Scientist: The target is a DUF2325 domain-containing protein from Marispirochaeta: MKIVIAGGIKSMERQYKELSRQHGAKCTLFNRNVPDLAKRIRNANAVIVFTNEVSHKMASNCSKTCKKYSICIRRLSSSSMCKLEQALTEIVSNQKSA

The starting nanobody, numbered sequentially, is: QVQLVESGGGLVQAGGSLRLSCAASESISSLNIIGWFRQAPGPEREFVATISLVSGNLYYRNSVKGRFTISRDNAKNTVYLQMNNMKPEDTAVYYCAALRRPSSPYTPPIFYWGQGTQVTVSS

Folding the sequences together gives this model.
Amino acid sequence: MKIVIAGGIKSMERQYKELSRQHGAKCTLFNRNVPDLAKRIRNANAVIVFTNEVSHKMASNCSKTCKKYSICIRRLSSSSMCKLEQALTEIVSNQKSA
Amino acid sequence: QVQLVESGGGLVQAGGSLRLSCAASESISSLNIIGWFRQAPGPEREFVATISLVSGNLYYRNSVKGRFTISRDNAKNTVYLQMNNMKPEDTAVYYCAALRRPSSPYTPPIFYWGQGTQVTVSS
Repeated sequence: MKIVIAGGIKSMERQYKELSRQHGAKCTLFNRNVPDLAKRIRNANAVIVFTNEVSHKMASNCSKTCKKYSICIRRLSSSSMCKLEQALTEIVSNQKSA
Repeated sequence: QVQLVESGGGLVQAGGSLRLSCAASESISSLNIIGWFRQAPGPEREFVATISLVSGNLYYRNSVKGRFTISRDNAKNTVYLQMNNMKPEDTAVYYCAALRRPSSPYTPPIFYWGQGTQVTVSS
């Protein structure tokens, strides 16, 4: 399962990736609004946005792209590992009906 | 393959209590996540409570905080859900679910699901 994480702390990228792997997901972290972001979102199963850590333009790009391609999006006000772990558990458990 | 067997479901009156048990076929220490999900008629399965065996943290759905308690007994390979002050909206099939710790980078992680146990709360 592929997840895009928008925002977060770059020095925590290893921890984000490891936590995602432990929940059955492979994540790609984006700290800036770059052209590749929309392409990666299009090919993802879900997007997690740390709302306090992204620009308005980046958040809007994530929201519009997710709406266009019917990609699940979760918005978190905190990039704590606890909040991320809860979101990952919910996303992974709901991605497959079989 | 992880097999999960739920027990303890049934009929309870509103305000009552019920305790669910989930027996795992392998050691809980080989799991990354274990806990409880539920499905009422209509919507998708919803998260109820989980134990992260990676972090040691407990997570609860907001609507059950203060009423439900998840716990474990590693010696019995069993996870419990104590459900207090139950409400009609808690009526659902409750599933035990687990995420197995990957044994290799080539094995995709999979959620294992129990058969489910019916919990019905009468008003």

Colleague: All structures and binding outcomes here are computed, not measured.

Scientist: What does S55D+L99F do to the nanobody?

Colleague: Computed binding goes down, with no reliable placement on the target. Ser55 in CDR2 originally hydrogen-bonds to target Glu85, and Leu99 in CDR3 rests against target His23. Aspartate may repel Glu85, or phenylalanine may crowd His23.

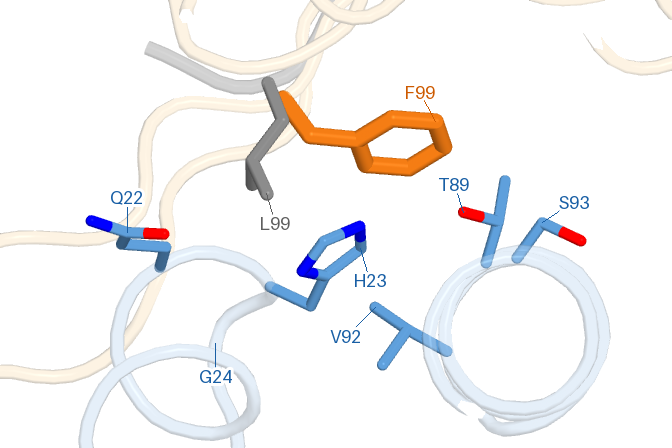
L99F overlaid on the earlier pose near His23, with the old side chain gray, the new orange and target residues blue. Dashes in these pictures mark polar contacts in a single prediction; some don't hold up in repeat predictions, and the text doesn't count them.

Scientist: And T50E+F111Y?

Colleague: Down goes computed binding, and the pose is uncertain. Thr50 in CDR2 only grazes target Thr89, while Phe111 in CDR3 lies against target Val92. A new negative charge may suit this acidic helix poorly, but either mutation could be responsible.

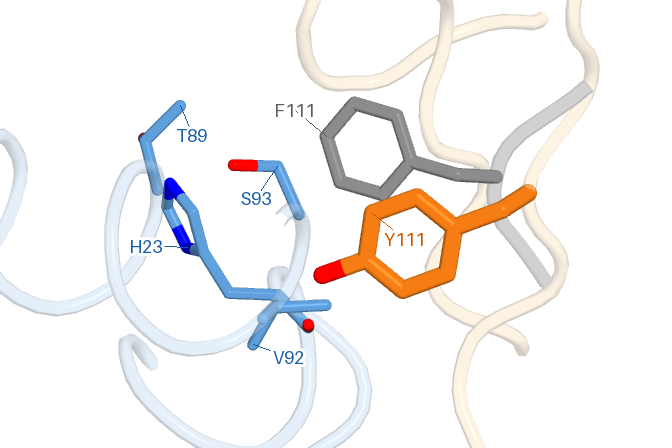
F111Y overlaid on the earlier pose near target Val92 and Ser93.

Scientist: What about T50Q+L99N?

Colleague: Computed binding drops, leaving no trustworthy pose. Glutamine lengthens the side chain beside target Thr89, and polar asparagine may be a poor substitute for leucine against target His23.

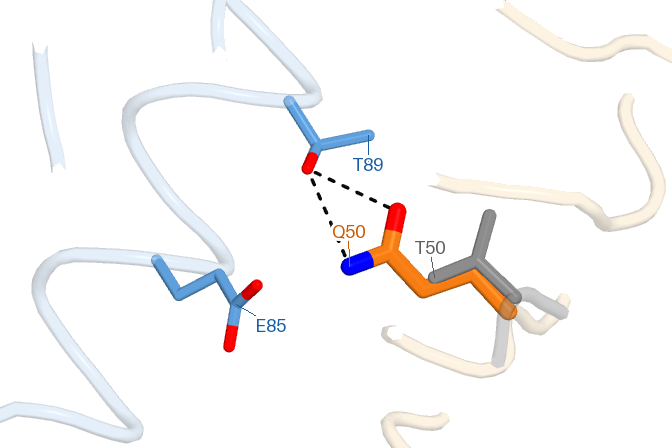
T50Q near target Glu85 and Thr89.

Scientist: How does I33Q+P109Q fare?

Colleague: It lowers computed binding, and placement is unreliable. Ile33 in CDR1 normally meets target His23, and Pro109 in CDR3 meets target Gly24. Flexible, polar glutamines probably replace these compact nonpolar surfaces badly.

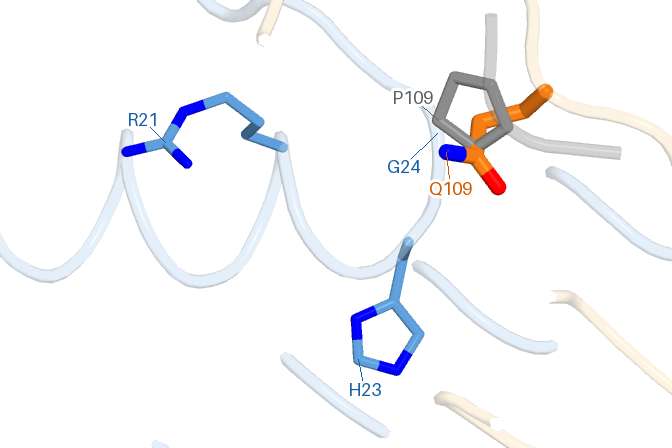
P109Q near target His23 and Gly24.

Scientist: What happens with S52N+F111Y?

Colleague: Computed binding goes up sharply. In CDR2, Ser52 hydrogen-bonds to target Glu85, whereas Asn52 bonds to both Glu85 and Gln22, its longer amide bridging helical stretches of the target. Tyr111 keeps the contact with target Val92 and adds Ser93.

Elsewhere, framework Phe37 gains target Thr89 and Pro109 gains target Met1, while framework Phe47 leaves target Glu90, and Ser55 and Tyr59 lose their hydrogen bonds to Glu85. Neither mutation can take sole credit. This candidate becomes the working design.

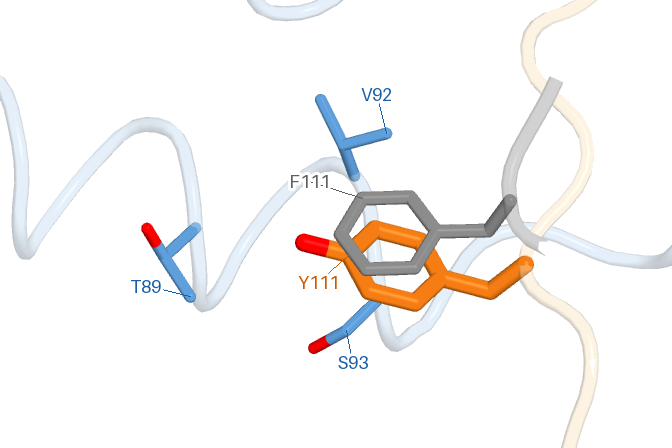
F111Y near target Thr89, Val92 and Ser93.

Scientist: On that background, what about Y59N+Y106E?

Colleague: Computed binding rises. Tyr59 in CDR2 leans on target Cys82 and Glu85; Asn59 gives up Cys82 but hydrogen-bonds to Glu85, plausibly a good trade beside a carboxylate. In CDR3, Tyr106 only brushes target Lys26, and Glu106 makes no lasting contact. Both mutations join the working design.

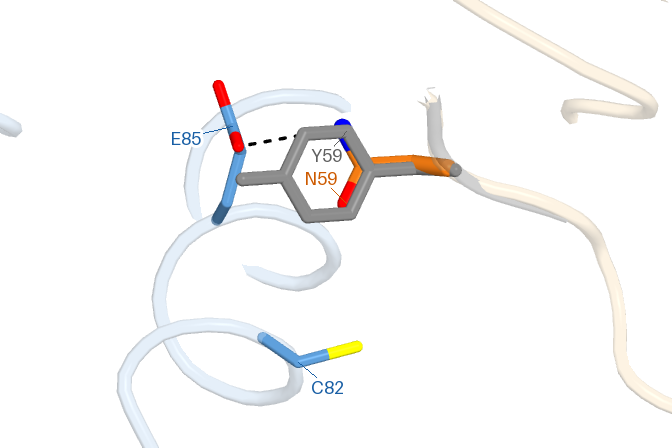
Y59N near target Cys82 and Glu85.

Scientist: And T50A+S55Y?

Colleague: Computed binding falls steeply. Ala50 loses the faint touch on target Thr89. Where Ser55 grazes target Gln22, Tyr55 rests against it and hydrogen-bonds to target Glu18. Phe47 also regains target Glu90, and the nanobody's Asn57 bonds to Glu85. These gains leave the decline unexplained.

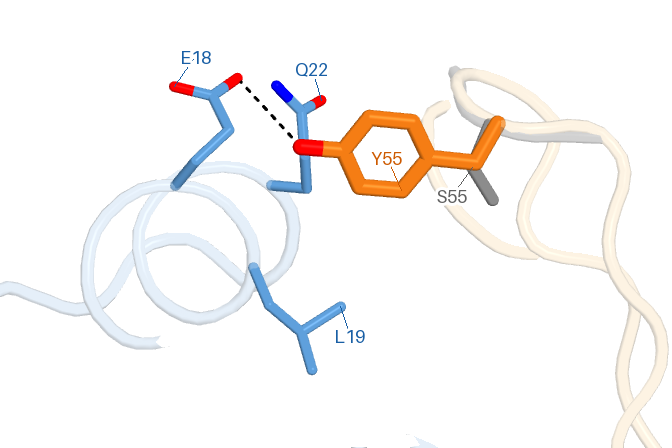
S55Y near target Glu18, Leu19 and Gln22.

Scientist: What comes of N32L+T50S?

Colleague: A large drop in computed binding. Asn32 in CDR1 hydrogen-bonds to the backbone of target Gln22; leucine touches that residue but has no polar group to offer. Ser50 loses target Thr89. The nanobody shifts, gaining some contacts but losing the Asn52 bond and Val54 contact with Gln22, and the Asn59 bond to Glu85. Asn32 may help hold the pose.

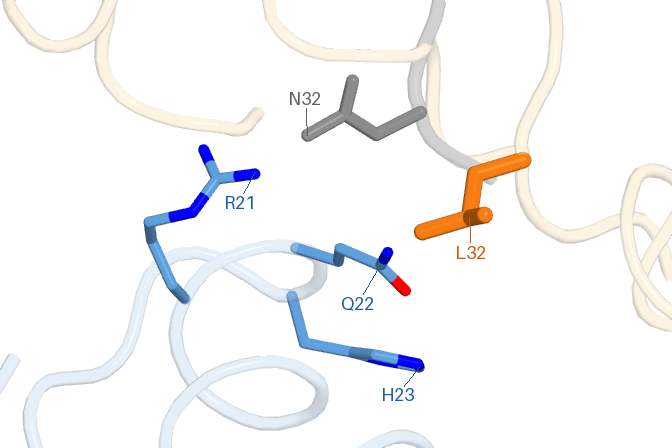
N32L near target Arg21, Gln22 and His23.

Scientist: How about N59Y+P109S?

Colleague: Computed binding goes down a long way. Tyr59 recovers target Cys82 and still hydrogen-bonds to Glu85. Pro109, however, nestles against target Met1, Gly24 and Val92, while serine only skims Gly24 and Val92. Losing the nonpolar ring probably contributes.

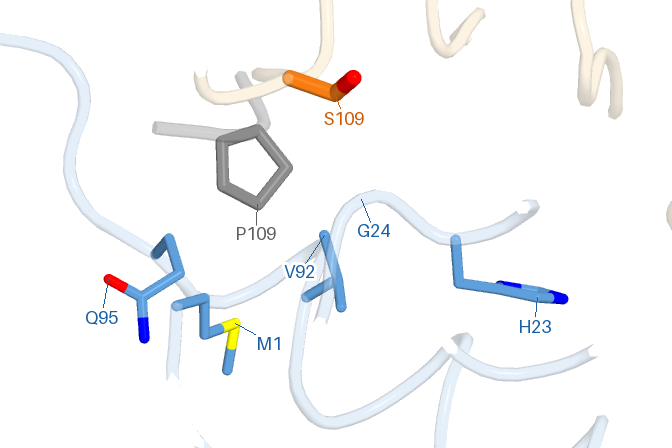
P109S near target Met1, Gly24 and Val92.

Scientist: And N32Q+N57K?

Colleague: This candidate cuts computed binding sharply. Gln32 touches target Gln22 without the backbone hydrogen bond, so the amide's reach seems to matter. In CDR2, Asn57 grazes target Glu85, but Lys57 finds no stable partner despite its opposite charge. The pose moves, drawing Val54 off Gln22 and loosening Asn59 against Glu85.

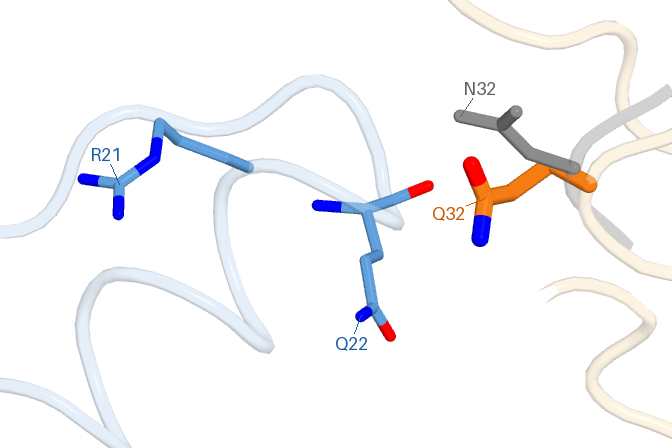
N32Q near target Arg21 and Gln22.

Scientist: What does L53I+N59Y give?

Colleague: Lower computed binding. Neither leucine nor isoleucine at CDR2 position 53 makes a lasting target contact. Tyr59 lies against target Cys82 and Glu85, here without the hydrogen bond Asn59 makes. That suggests asparagine suits the site better, though isoleucine could affect the loop indirectly.

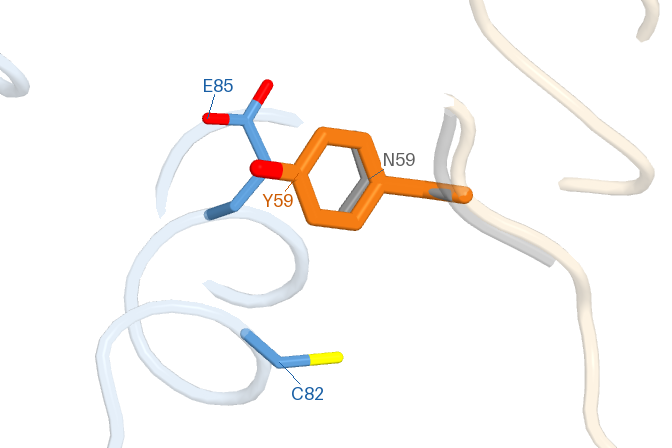
N59Y near target Cys82 and Glu85.

Scientist: And N52S+N59Y?

Colleague: Computed binding plunges, and no dependable pose emerges. Both asparagines that hydrogen-bond to target Glu85 revert to their starting residues, and serine is probably too short to bridge to target Gln22.

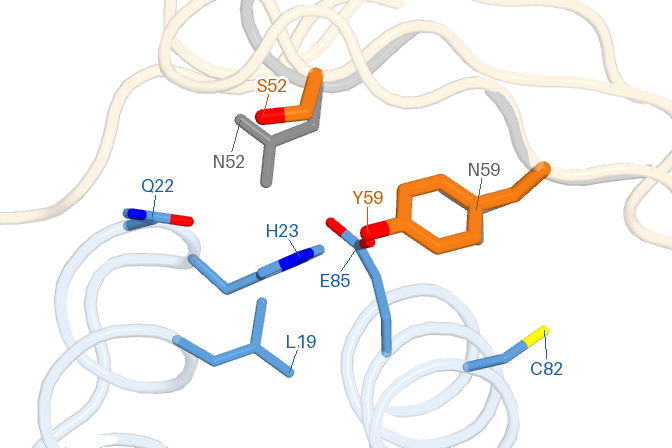
N52S+N59Y overlaid on the earlier pose near target Gln22, Cys82 and Glu85.

Scientist: What about P102L+Y111N?

Colleague: Computed binding is far lower, with the placement in doubt. Pro102 in CDR3 hardly reaches target Gly24, but may shape the loop. Asparagine at 111 lacks the broad ring that covers target Val92 and Ser93.

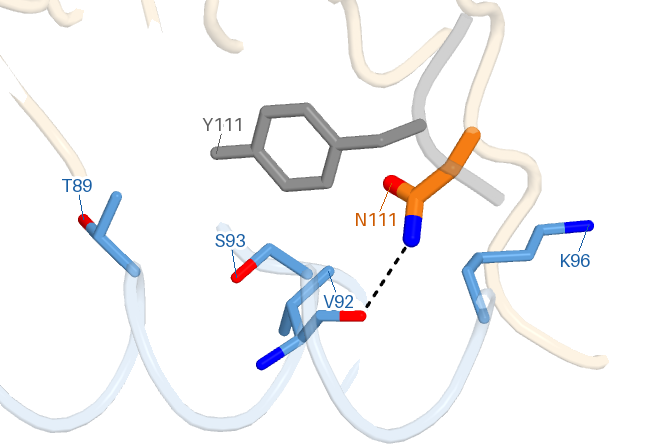
Y111N near target Val92 and Ser93.

Scientist: How does N52S+S55T do?

Colleague: It sends computed binding down steeply, without a credible pose. Threonine adds a branch where Ser55 just brushes target Gln22. Losing Asn52's bridge between target Gln22 and Glu85 seems the likelier cause, though it is not isolated.

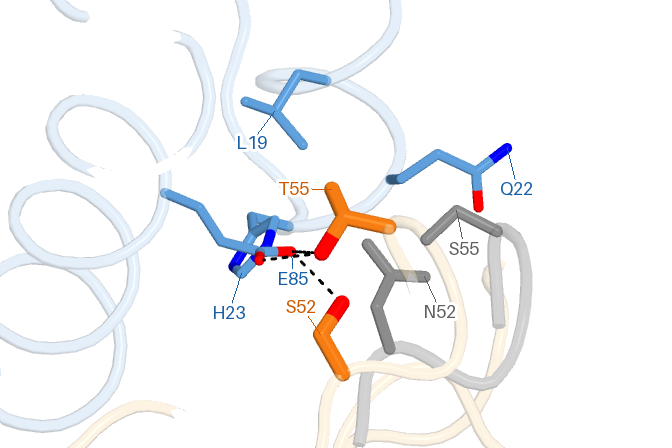
N52S+S55T near target Gln22 and Glu85.

Scientist: And P109G+I110R?

Colleague: Computed binding declines. Gly109 loses target Met1 and Val92, keeping only a light touch on Gly24, and may loosen CDR3. Neighboring Ile110 skims target Ser97, whereas Arg110 settles against nothing. Again, the proline ring appears useful.

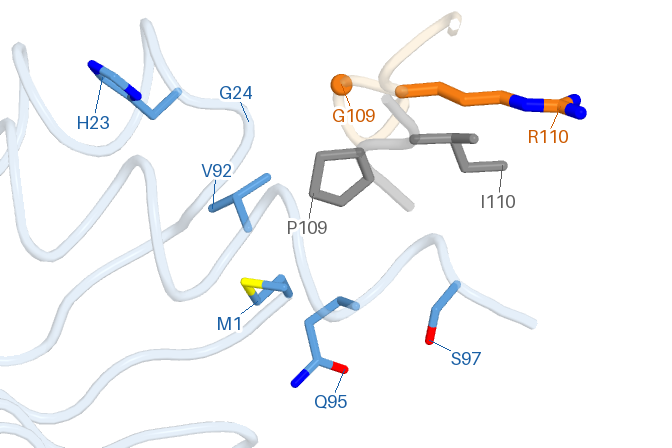
P109G+I110R near target Met1, Gly24, Val92 and Ser97.

Scientist: What happens with L99Q+Y111D?

Colleague: Computed binding goes down heavily, and the pose cannot be trusted. Glutamine replaces the leucine against target His23, and aspartate replaces the ring over target Val92 and Ser93. Both put polar groups where nonpolar surface probably fits better.

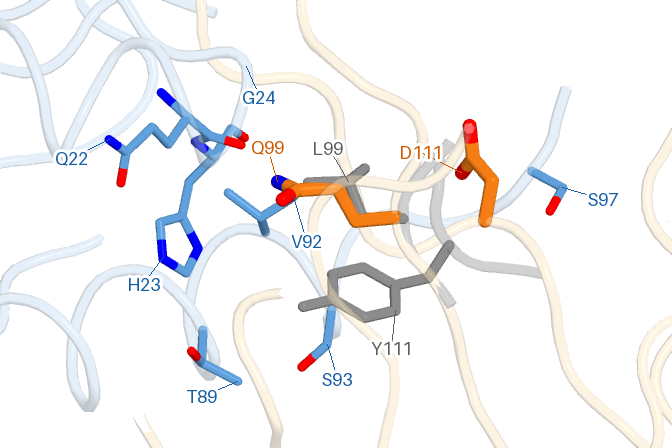
L99Q+Y111D overlaid on the earlier pose near target His23, Val92 and Ser93.

Scientist: And N32K+V54Q?

Colleague: Computed binding takes a large fall. Lys32 hydrogen-bonds to the backbone of target Arg21 instead of Gln22, bringing its positive charge near the arginine's, which may be costly. In CDR2, Gln54 keeps valine's contact with Gln22.

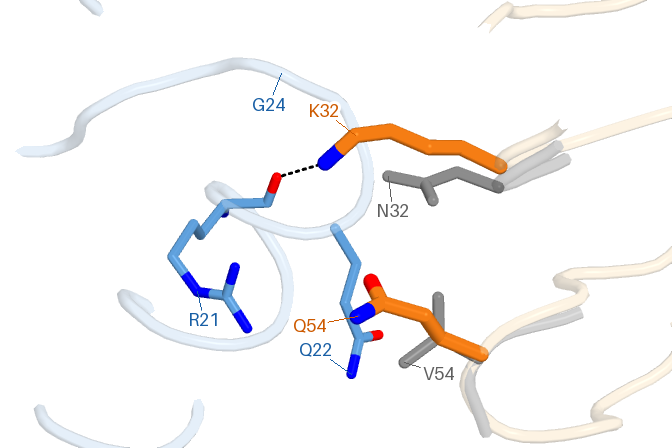
N32K+V54Q near target Arg21 and Gln22.

Scientist: What about P102L+Y111S?

Colleague: Computed binding drops sharply, with no convincing placement. Serine is probably too small to cover target Val92 and Ser93. Leucine at 102, near target Gly24, also accompanies Y111N, so its share of either loss is unknown.

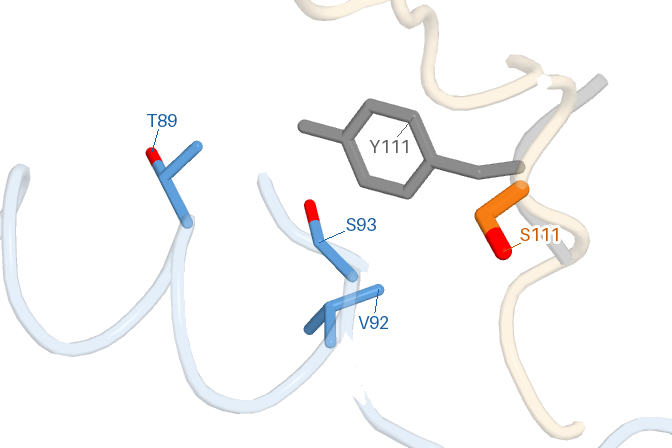
Y111S near target Thr89, Val92 and Ser93.

Scientist: Which design comes out best overall?

Colleague: The working design, carrying S52N+Y59N+Y106E+F111Y. Its computed binding is far above the start's, although the predicted interface is only moderately confident. Its sequence is: QVQLVESGGGLVQAGGSLRLSCAASESISSLNIIGWFRQAPGPEREFVATINLVSGNLNYRNSVKGRFTISRDNAKNTVYLQMNNMKPEDTAVYYCAALRRPSSPETPPIYYWGQGTQVTVSS

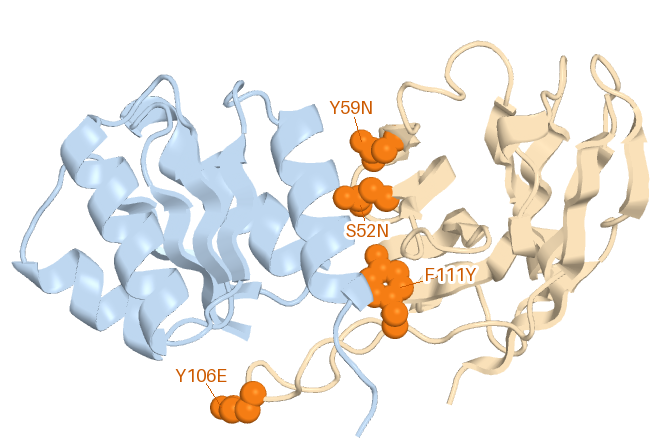
The final complex, with the target pale blue, the nanobody pale orange and the mutated side chains as orange spheres.

Scientist: So what does this target want from a binder?

Colleague: The predictions favor short, neutral hydrogen-bonding side chains around target Gln22 and Glu85: Asn32 to the Gln22 backbone, Asn52 bridging both residues, and Asn59 to Glu85. They favor nonpolar surfaces nearby, with Val54 against target Gln22, Ile33 and Leu99 against His23, and Pro109 against Met1, Gly24 and Val92. Aromatic rings cover the target helix from Gln86 to Ser93, using Tyr111 and framework Phe37, Phe47 and Trp113.

Because the mutations come in pairs, individual preferences remain inferences. Still, the predictions argue against replacing those asparagines or Pro109, making position 99 polar, shrinking position 111, or placing like charges near target Arg21 or Glu85.